# Fitting a nanobody to a Methanospirillum polymerase domain

The surface this nanobody covers is mostly helical. One stretch of helix presents asparagine, tyrosine, serine, glutamine and glutamate side chains, and another adds a phenylalanine and a lysine. Both belong to the target, the DNA polymerase beta-like region from Methanospirillum.

Target sequence: MNRDQEGFSSDEKVIFNVIYSYASQIQEKYGEKIKRVILFGSWARGEGNSGSDVDLLVITSKLPIKSKIDIIGTACSFFTKTNVYLSIKVFSEDEFEQERDFSFIKTVIMEGKQIA

Starting nanobody (VHH, 125 residues): QVQLQESGGGTVQPGGSLKLSCSAAPEDTPSIVVMGWFRQAPGQEREFVAGILWAVGTPYYADSVKGRFTISRDNAMNAVYLQMNSVKAEDTAVYYCAAKLPGPTRIRSGKYDYWGQGTQVTVSS

Folding the sequences together gives this model.
């Protein structure tokens, strides 16, 4: 359901606009190498506010370190332009599967909302 | 509901310039993730021309228009522009403004949610 017409505050609309803009930008640059983008943390739980970081997990195919740095660095340029802090973690598909039983990945699986 | 209004179409000579505009209501712009321009010539499929991320202004172009067309946005006017320079006969088409709301999709190949009525651009001597 689209919540932006009835249930979103102006802060929520800005936050989700920024999230989808970020996801769109990295998907255009890296194509099929971006496997999933998952929102987790307070914004995924519906508990976010103006002081909350926006937590994203980006799951990729294998990428060179320069590409991972660029994916994270794109979030920094979004902060400069929007004042929304995107806290990015980048995992390969293999890393995600290997850490599936660890507390961080279990939390993401439990509460995460797929953006892309 | 987003309503989009194009303007600026017309006839232009090869090598000339034309500027297209697309506007949305101020209450609609916080919901827009991408504004895009598409075109459709008679007997052809609609094709992507240019797009812009509303929040950050990052532009995207089809290869056929890179270096000749520039997309930009105007925050104050809630508008997106397509500056068409060095136009060619193959640029003749109906140009559509489109808006993409939040959701999984790609800028170039994604399905856009709202479309304008279109404005004709004709490149002729």
């Amino acid at each position: 359901m689209n919540r932006d017409q009835e249930g979103f505050s102006s802060d929520e609309k800005v936050i989700f606009n920024v999230i989808y803009s970020y996801a769109s930008q990295i998907q255009e640059k890296y194509g099929e190498k971006i496997k999933r983008v998952i929102l987790f943390g307070s914004w995924a739980r519906g508990e976010g506010n103006s002081g909350s970081d926006v937590d994203l997990l980006v799951i990729t195919s294998k990428l060179p370190i320069k590409s991972k740095i660029d994916i994270i660095g794109t979030a920094c340029s979004f902060f400069t332009k929007t004042n929304v802090y995107l806290s990015i973690k980048v995992f390969s598909e293999d890393e995600f599967e290997q850490e599936r039983d660890f507390s961080f990945i279990k939390t993401v699986i439990m509460e995460g909302k797929q953006i892309a | 509901q987003v309503q989009l209004q194009e303007s600026g179409g017309g006839t232009v000579q090869p090598g000339g310039s034309l500027k297209l505009s697309c506007s949305a209501a101020p209450e609609d712009t916080p919901s827009i993730v991408v504004m895009g321009w598409f075109r459709q010539a008679p007997g052809q499929e609609r094709e992507f021309v240019a797009g812009i991320l509303w929040a950050v202004g990052t532009p995207y172009y089809a290869d056929s228009v890179k270096g000749r067309f520039t997309i930009s946005r105007d925050n104050a006017m809630n508008a997106v522009y397509l500056q068409m320079n060095s136009v060619k006969a193959e640029d003749t088409a109906v140009y559509y403004c489109a808006a993409k709301l939040p959701g999984p999709t790609r800028i170039r190949s994604g399905k856009y949610d709202y479309w304008g009525q279109g404005t004709q651009v004709t490149v002729s001597s």

All the structures and binding effects here are computed, with none measured in a laboratory. Residues are numbered sequentially along each chain, without an antibody numbering scheme.

At the start, the binder's CDR1 loop meets target N17 and Y20, CDR2 spans target S21, Q25, E28, F78 and K81, and CDR3 lies along target Y20, S24, E28 and G31. Each design swaps residues in the parent, meaning the best binder so far, and is compared with it.

## 1. V56W

Q: Any binding benefit from V56W?

A: None. It's predicted to be a major liability. In the parent, V56 of CDR2 rests against target F78 and K81, with a backbone hydrogen bond to the lysine. With tryptophan, the binder cannot be placed reliably. A spot that suits a compact valine may have no room for an indole ring. The parent stays.

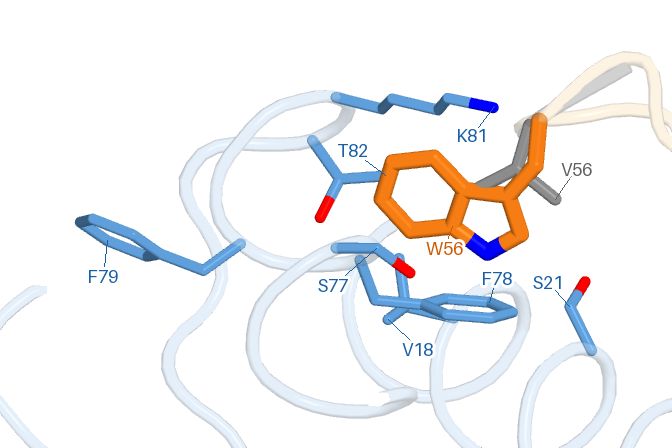
V56W overlaid on the parent's pose, with the old side chain gray, the new one orange, and target residues including F78 and K81 blue. The close-ups each come from a single predicted structure, whose polar contacts are dashed; the discussion ignores those that don't recur across predictions.

## 2. P104F

Q: Quick sanity check on P104F: gain, loss, or wash?

A: A predicted wash. The CDR3 proline only grazes target I115, whereas phenylalanine reaches target Q27, I34, K35 and A116. Touching more surface does not by itself improve a design, and the swap is set aside.

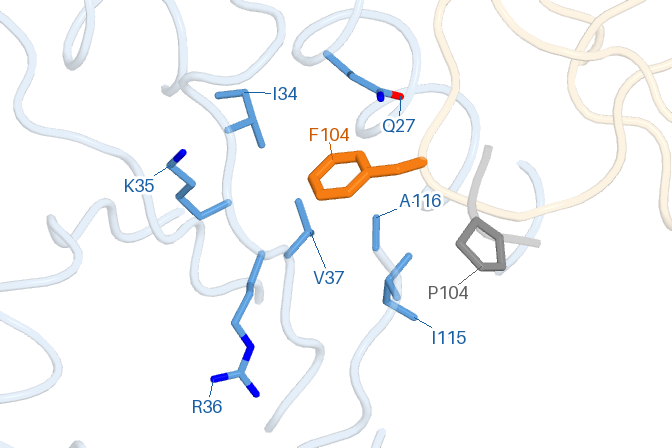
P104F with nearby target residues, including Q27, I34, K35, I115 and A116.

## 3. P102V and P104F

Q: Will the target be bound less tightly after P102V and P104F?

A: No, far more tightly, according to the prediction. Binder position 102 trades target Y20 for F8, and binder F104 now lies against target Y20, A23, S24, Q27 and A116. Binder V33 also picks up target N17, and binder T105 gains a backbone hydrogen bond to target S24.

Since P104F alone is neutral, P102V makes the difference here, plausibly by letting the phenyl ring settle beside the tyrosine. The valine is not tried alone. Both swaps carry forward.

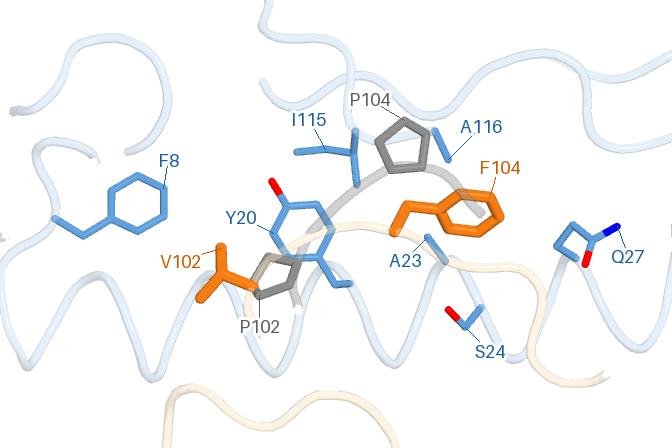
P102V and P104F with target residues including F8, Y20, S24 and Q27.

## 4. P30F and R108K

Q: I only have budget for variants that improve binding. Does P30F with R108K qualify?

A: It doesn't; predicted binding goes down. Binder P30 brushes target K13 and N17, and phenylalanine brushes only K13. At binder position 108, lysine keeps the backbone hydrogen bond to target E28 but loses arginine's salt bridge. Elsewhere, binder R106 gains target G31, while binder V33 and T58 let go of target N17 and Q25, respectively.

Arginine's forked tip may suit the glutamate better, though either swap could be responsible. Neither is kept.

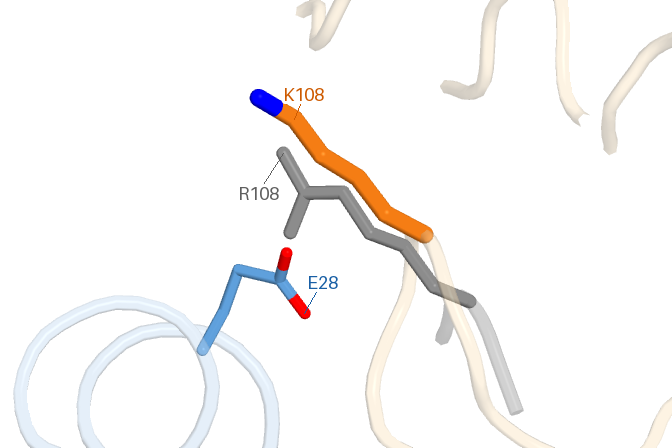
R108K beside target E28.

## 5. V33A, L53I and G103A

Q: Pick the right word for binding with V33A, L53I and G103A: stronger or weaker?

A: Much weaker, as modelled. In the parent, V33 sits on target N17 and Y20, binder L53 covers target S21 and Q25, and binder G103 skims target Y20. The variant yields no trustworthy complex. Trimming the valine may remove useful packing, and replacing glycine may strain CDR3, but the effects cannot be separated. The parent stands.

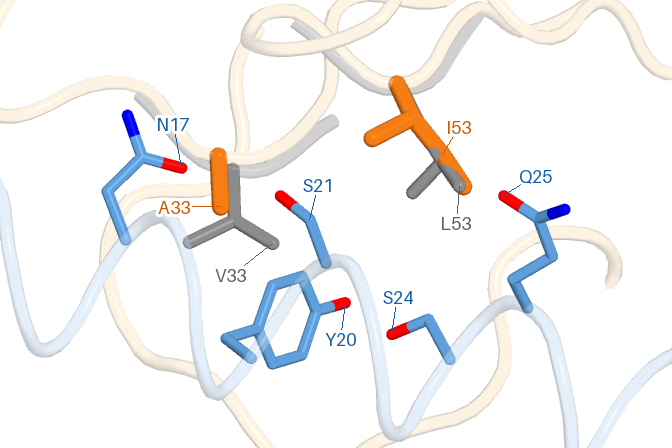
L53I and V33A with target N17, Y20, S21, S24 and Q25.

## 6. T105V

Q: Can T105V be regarded as beneficial for engaging the target?

A: No, it is predicted to be detrimental. Replacing threonine's hydroxyl with a methyl preserves this CDR3 position's backbone hydrogen bond to target S24. The changes lie elsewhere: binder V33 loses target N17 and binder R106 loses target Q27, while binder P30 gains target K13. Those losses may outweigh the gain, and the parent is retained.

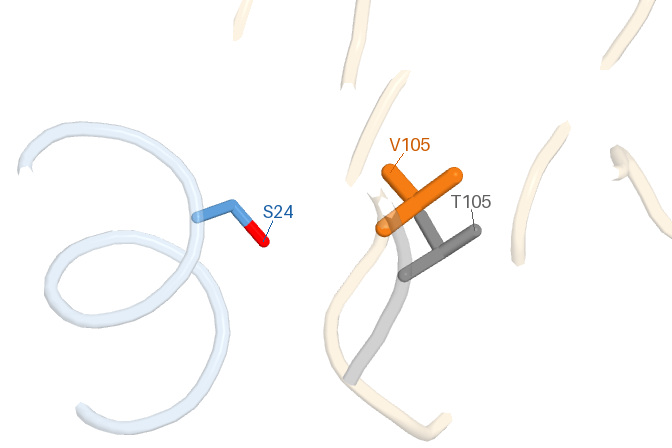
T105V beside target S24.

## 7. W54L, P59T and T105V

Q: Does binding benefit from W54L, P59T and T105V together?

A: Yes, a predicted benefit. CDR2 positions 54 and 59 have no consistent target contact before or after, and binder position 105 keeps its backbone bond to target S24. Binder P30 gains packing against target K13, and binder V33 against target S21.

Because T105V alone hurts, one or both CDR2 swaps appear to tip the balance, perhaps by adjusting loop shape. All three enter the new parent.

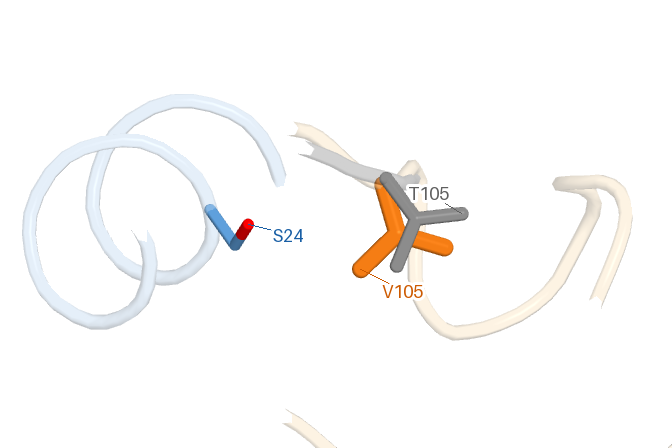
The T105V swap of this design, with target S24.

## 8. L53Y and Y60Q

Q: A quick check on L53Y plus Y60Q: gain, loss, or wash?

A: A large computed loss. The parent's L53 fits against target S21 and Q25, and its Y60 leans on target E28. No dependable binding arrangement emerges after these CDR2 swaps. Tyrosine might crowd the helix, or glutamine might poorly replace a broad aromatic face. Both are dropped.

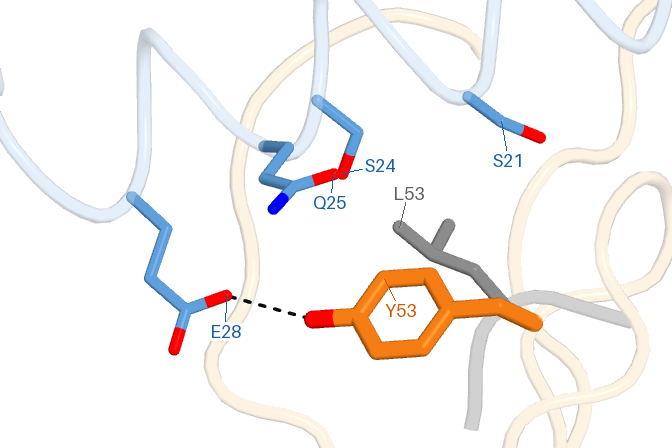
L53Y with target S21, S24, Q25 and E28.

## 9. R108F

Q: Will R108F loosen the hold on the target?

A: Yes, a looser hold is expected. Phenylalanine still touches target E28 but cannot form arginine's salt bridge, and neighbouring binder I107 loses its packing on target S24. Together with the lysine in design 4, this suggests that the salt bridge matters more than merely touching the glutamate. Arginine stays.

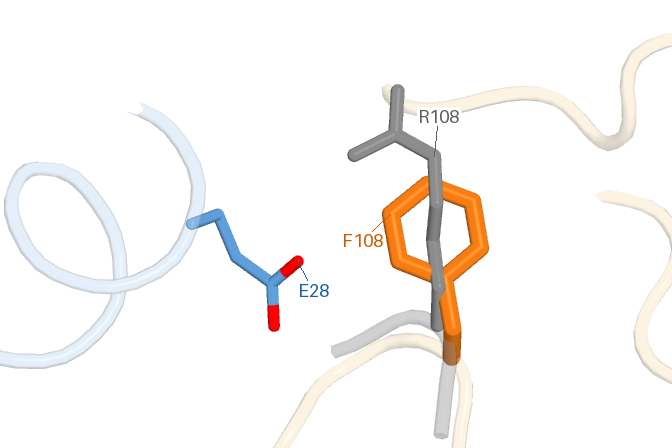
R108F beside target E28.

## 10. R106G and R108G

Q: With budget only for better binders, does R106G plus R108G qualify?

A: It doesn't; modelled binding falls sharply. In the parent, R106 lies against target Q27 and binder R108 pairs with target E28. With two glycines, the binder's placement becomes uncertain. Losing both side chains and making CDR3 more flexible could each contribute, and the parent keeps its arginines.

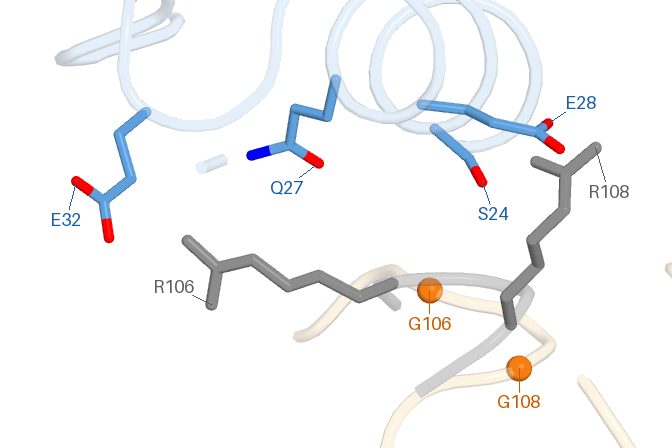
R106G and R108G with target S24, Q27, E28 and E32.

## 11. T58A

Q: Which word fits the T58A variant's binding: stronger or weaker?

A: Neither; it is predicted to be about equal. T58 in CDR2 both hydrogen bonds to and rests against target Q25, which alanine hardly reaches. Binder P30 also loses target K13, and binder I107 loses its packing and backbone bond with target E28. These contacts seem dispensable here, but with no gain, threonine remains.

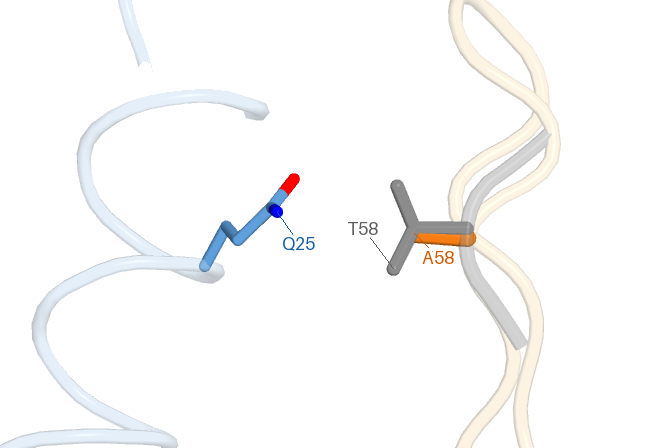
T58A beside target Q25.

## 12. L53I and A55I

Q: Can L53I with A55I be considered beneficial for target engagement?

A: No, the pair is computed to be inconsequential. Isoleucine at binder position 53 covers target S21 and Q25 just as leucine does. Binder position 55 exchanges glancing contacts with target N17, S21, K81 and T82 for firmer contact with T82.

The tolerance hints that L53I is not the main problem in design 5, although the backgrounds differ. The parent is unchanged.

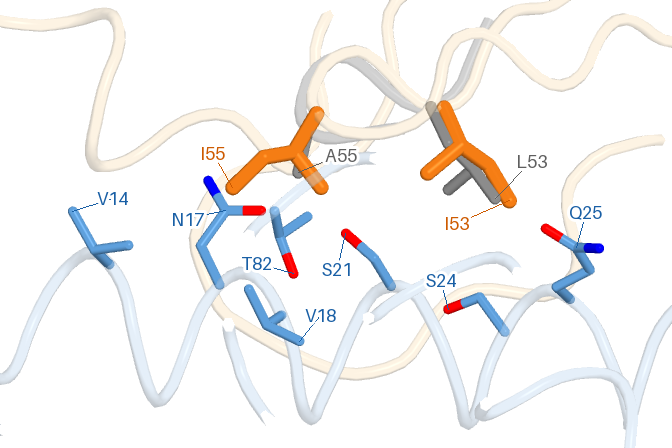
A55I and L53I with target residues including S21, Q25 and T82.

## 13. V56Y and V105Q

Q: Any binding benefit from V56Y and V105Q?

A: None; they are a serious predicted liability. The parent's V56 nestles against target F78 and K81, and its V105 makes a backbone bond to target S24. The variant has no convincing docked structure. As in design 1, a large aromatic at binder position 56 is a suspect, though the glutamine may contribute. Both valines stay.

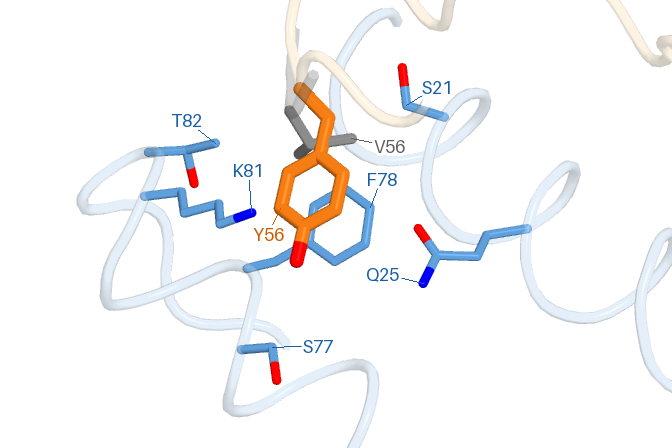
V56Y with target residues including F78, K81 and T82.

## 14. G110L

Q: Sanity check on G110L: gain, loss, or wash?

A: A predicted gain. Neither glycine nor leucine at this CDR3 position makes lasting contact with the target. Meanwhile, binder P30 loses its packing on target K13, and binder I107 its packing and backbone bond with target E28. The contacts don't explain the improvement, though leucine might restrain the loop in a useful shape. G110L carries forward.

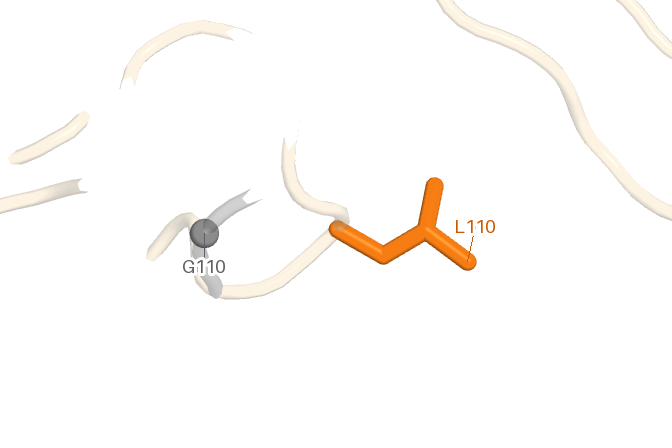
G110L with the old binder overlaid on the new pose and no target residue close enough to draw.

## 15. I32V

Q: Will the target be held less tightly after I32V?

A: No, about equally tightly in the prediction. Both residues at this CDR1 position form a backbone hydrogen bond to target N17, which probably explains why one carbon fewer matters little. The parent keeps isoleucine.

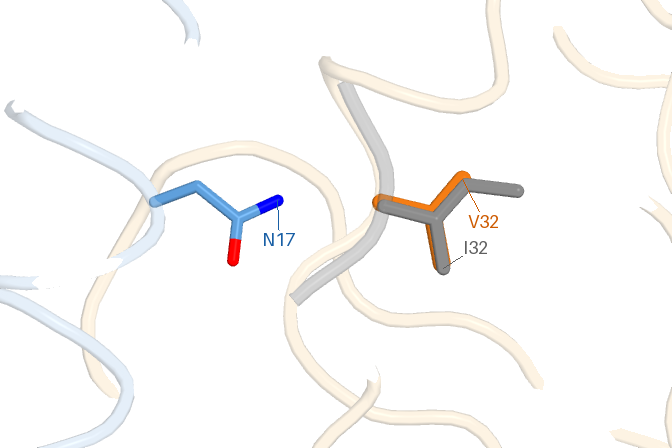
I32V beside target N17.

## What this target wants

The best binder is design 14, predicted to bind far better than the start, with a confidently modelled interface. It carries W54L, P59T, P102V, P104F, T105V and G110L.

Final sequence: QVQLQESGGGTVQPGGSLKLSCSAAPEDTPSIVVMGWFRQAPGQEREFVAGILLAVGTTYYADSVKGRFTISRDNAMNAVYLQMNSVKAEDTAVYYCAAKLVGFVRIRSLKYDYWGQGTQVTVSS

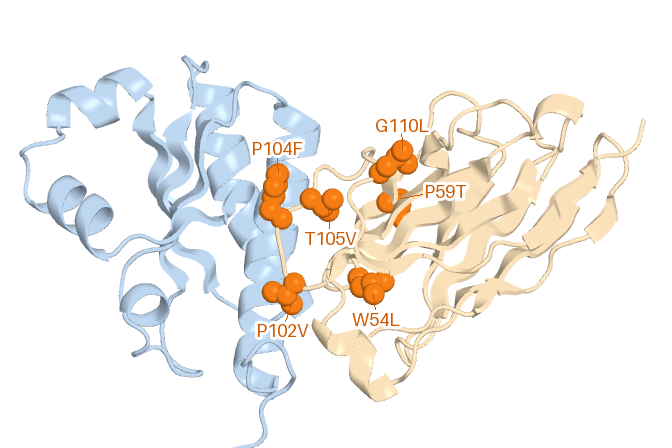
The final complex, with the target pale blue, the binder pale orange, and side chains that differ from the start as orange spheres.

In CDR3, the predictions favor a compact hydrophobic residue paired with an aromatic one: binder V102 against target F8, F16 and Y20, and binder F104 across target Y20, A23, S24, Q27 and A116. They also favor arginine at binder position 108, forming a salt bridge with target E28.

In the other loops, they favor modest aliphatic side chains: binder V33 on target N17, Y20 and S21, leucine or isoleucine at binder position 53 on target S21 and Q25, and binder V56 on target F78 and K81. Backbone hydrogen bonds to target N17, S24 and K81 round out the interface, while binder T58's bond to target Q25 appears optional.

The predictions argue against large aromatics at binder position 56 and against replacing binder R108. Less certainly, because the swaps come in groups, they discourage shrinking binder V33 or R106, replacing binder G103 or Y60, and putting tyrosine at binder position 53. They also reward some swaps at loop positions with no steady target contact, so it is worth looking beyond the interface and judging each swap in combination with others.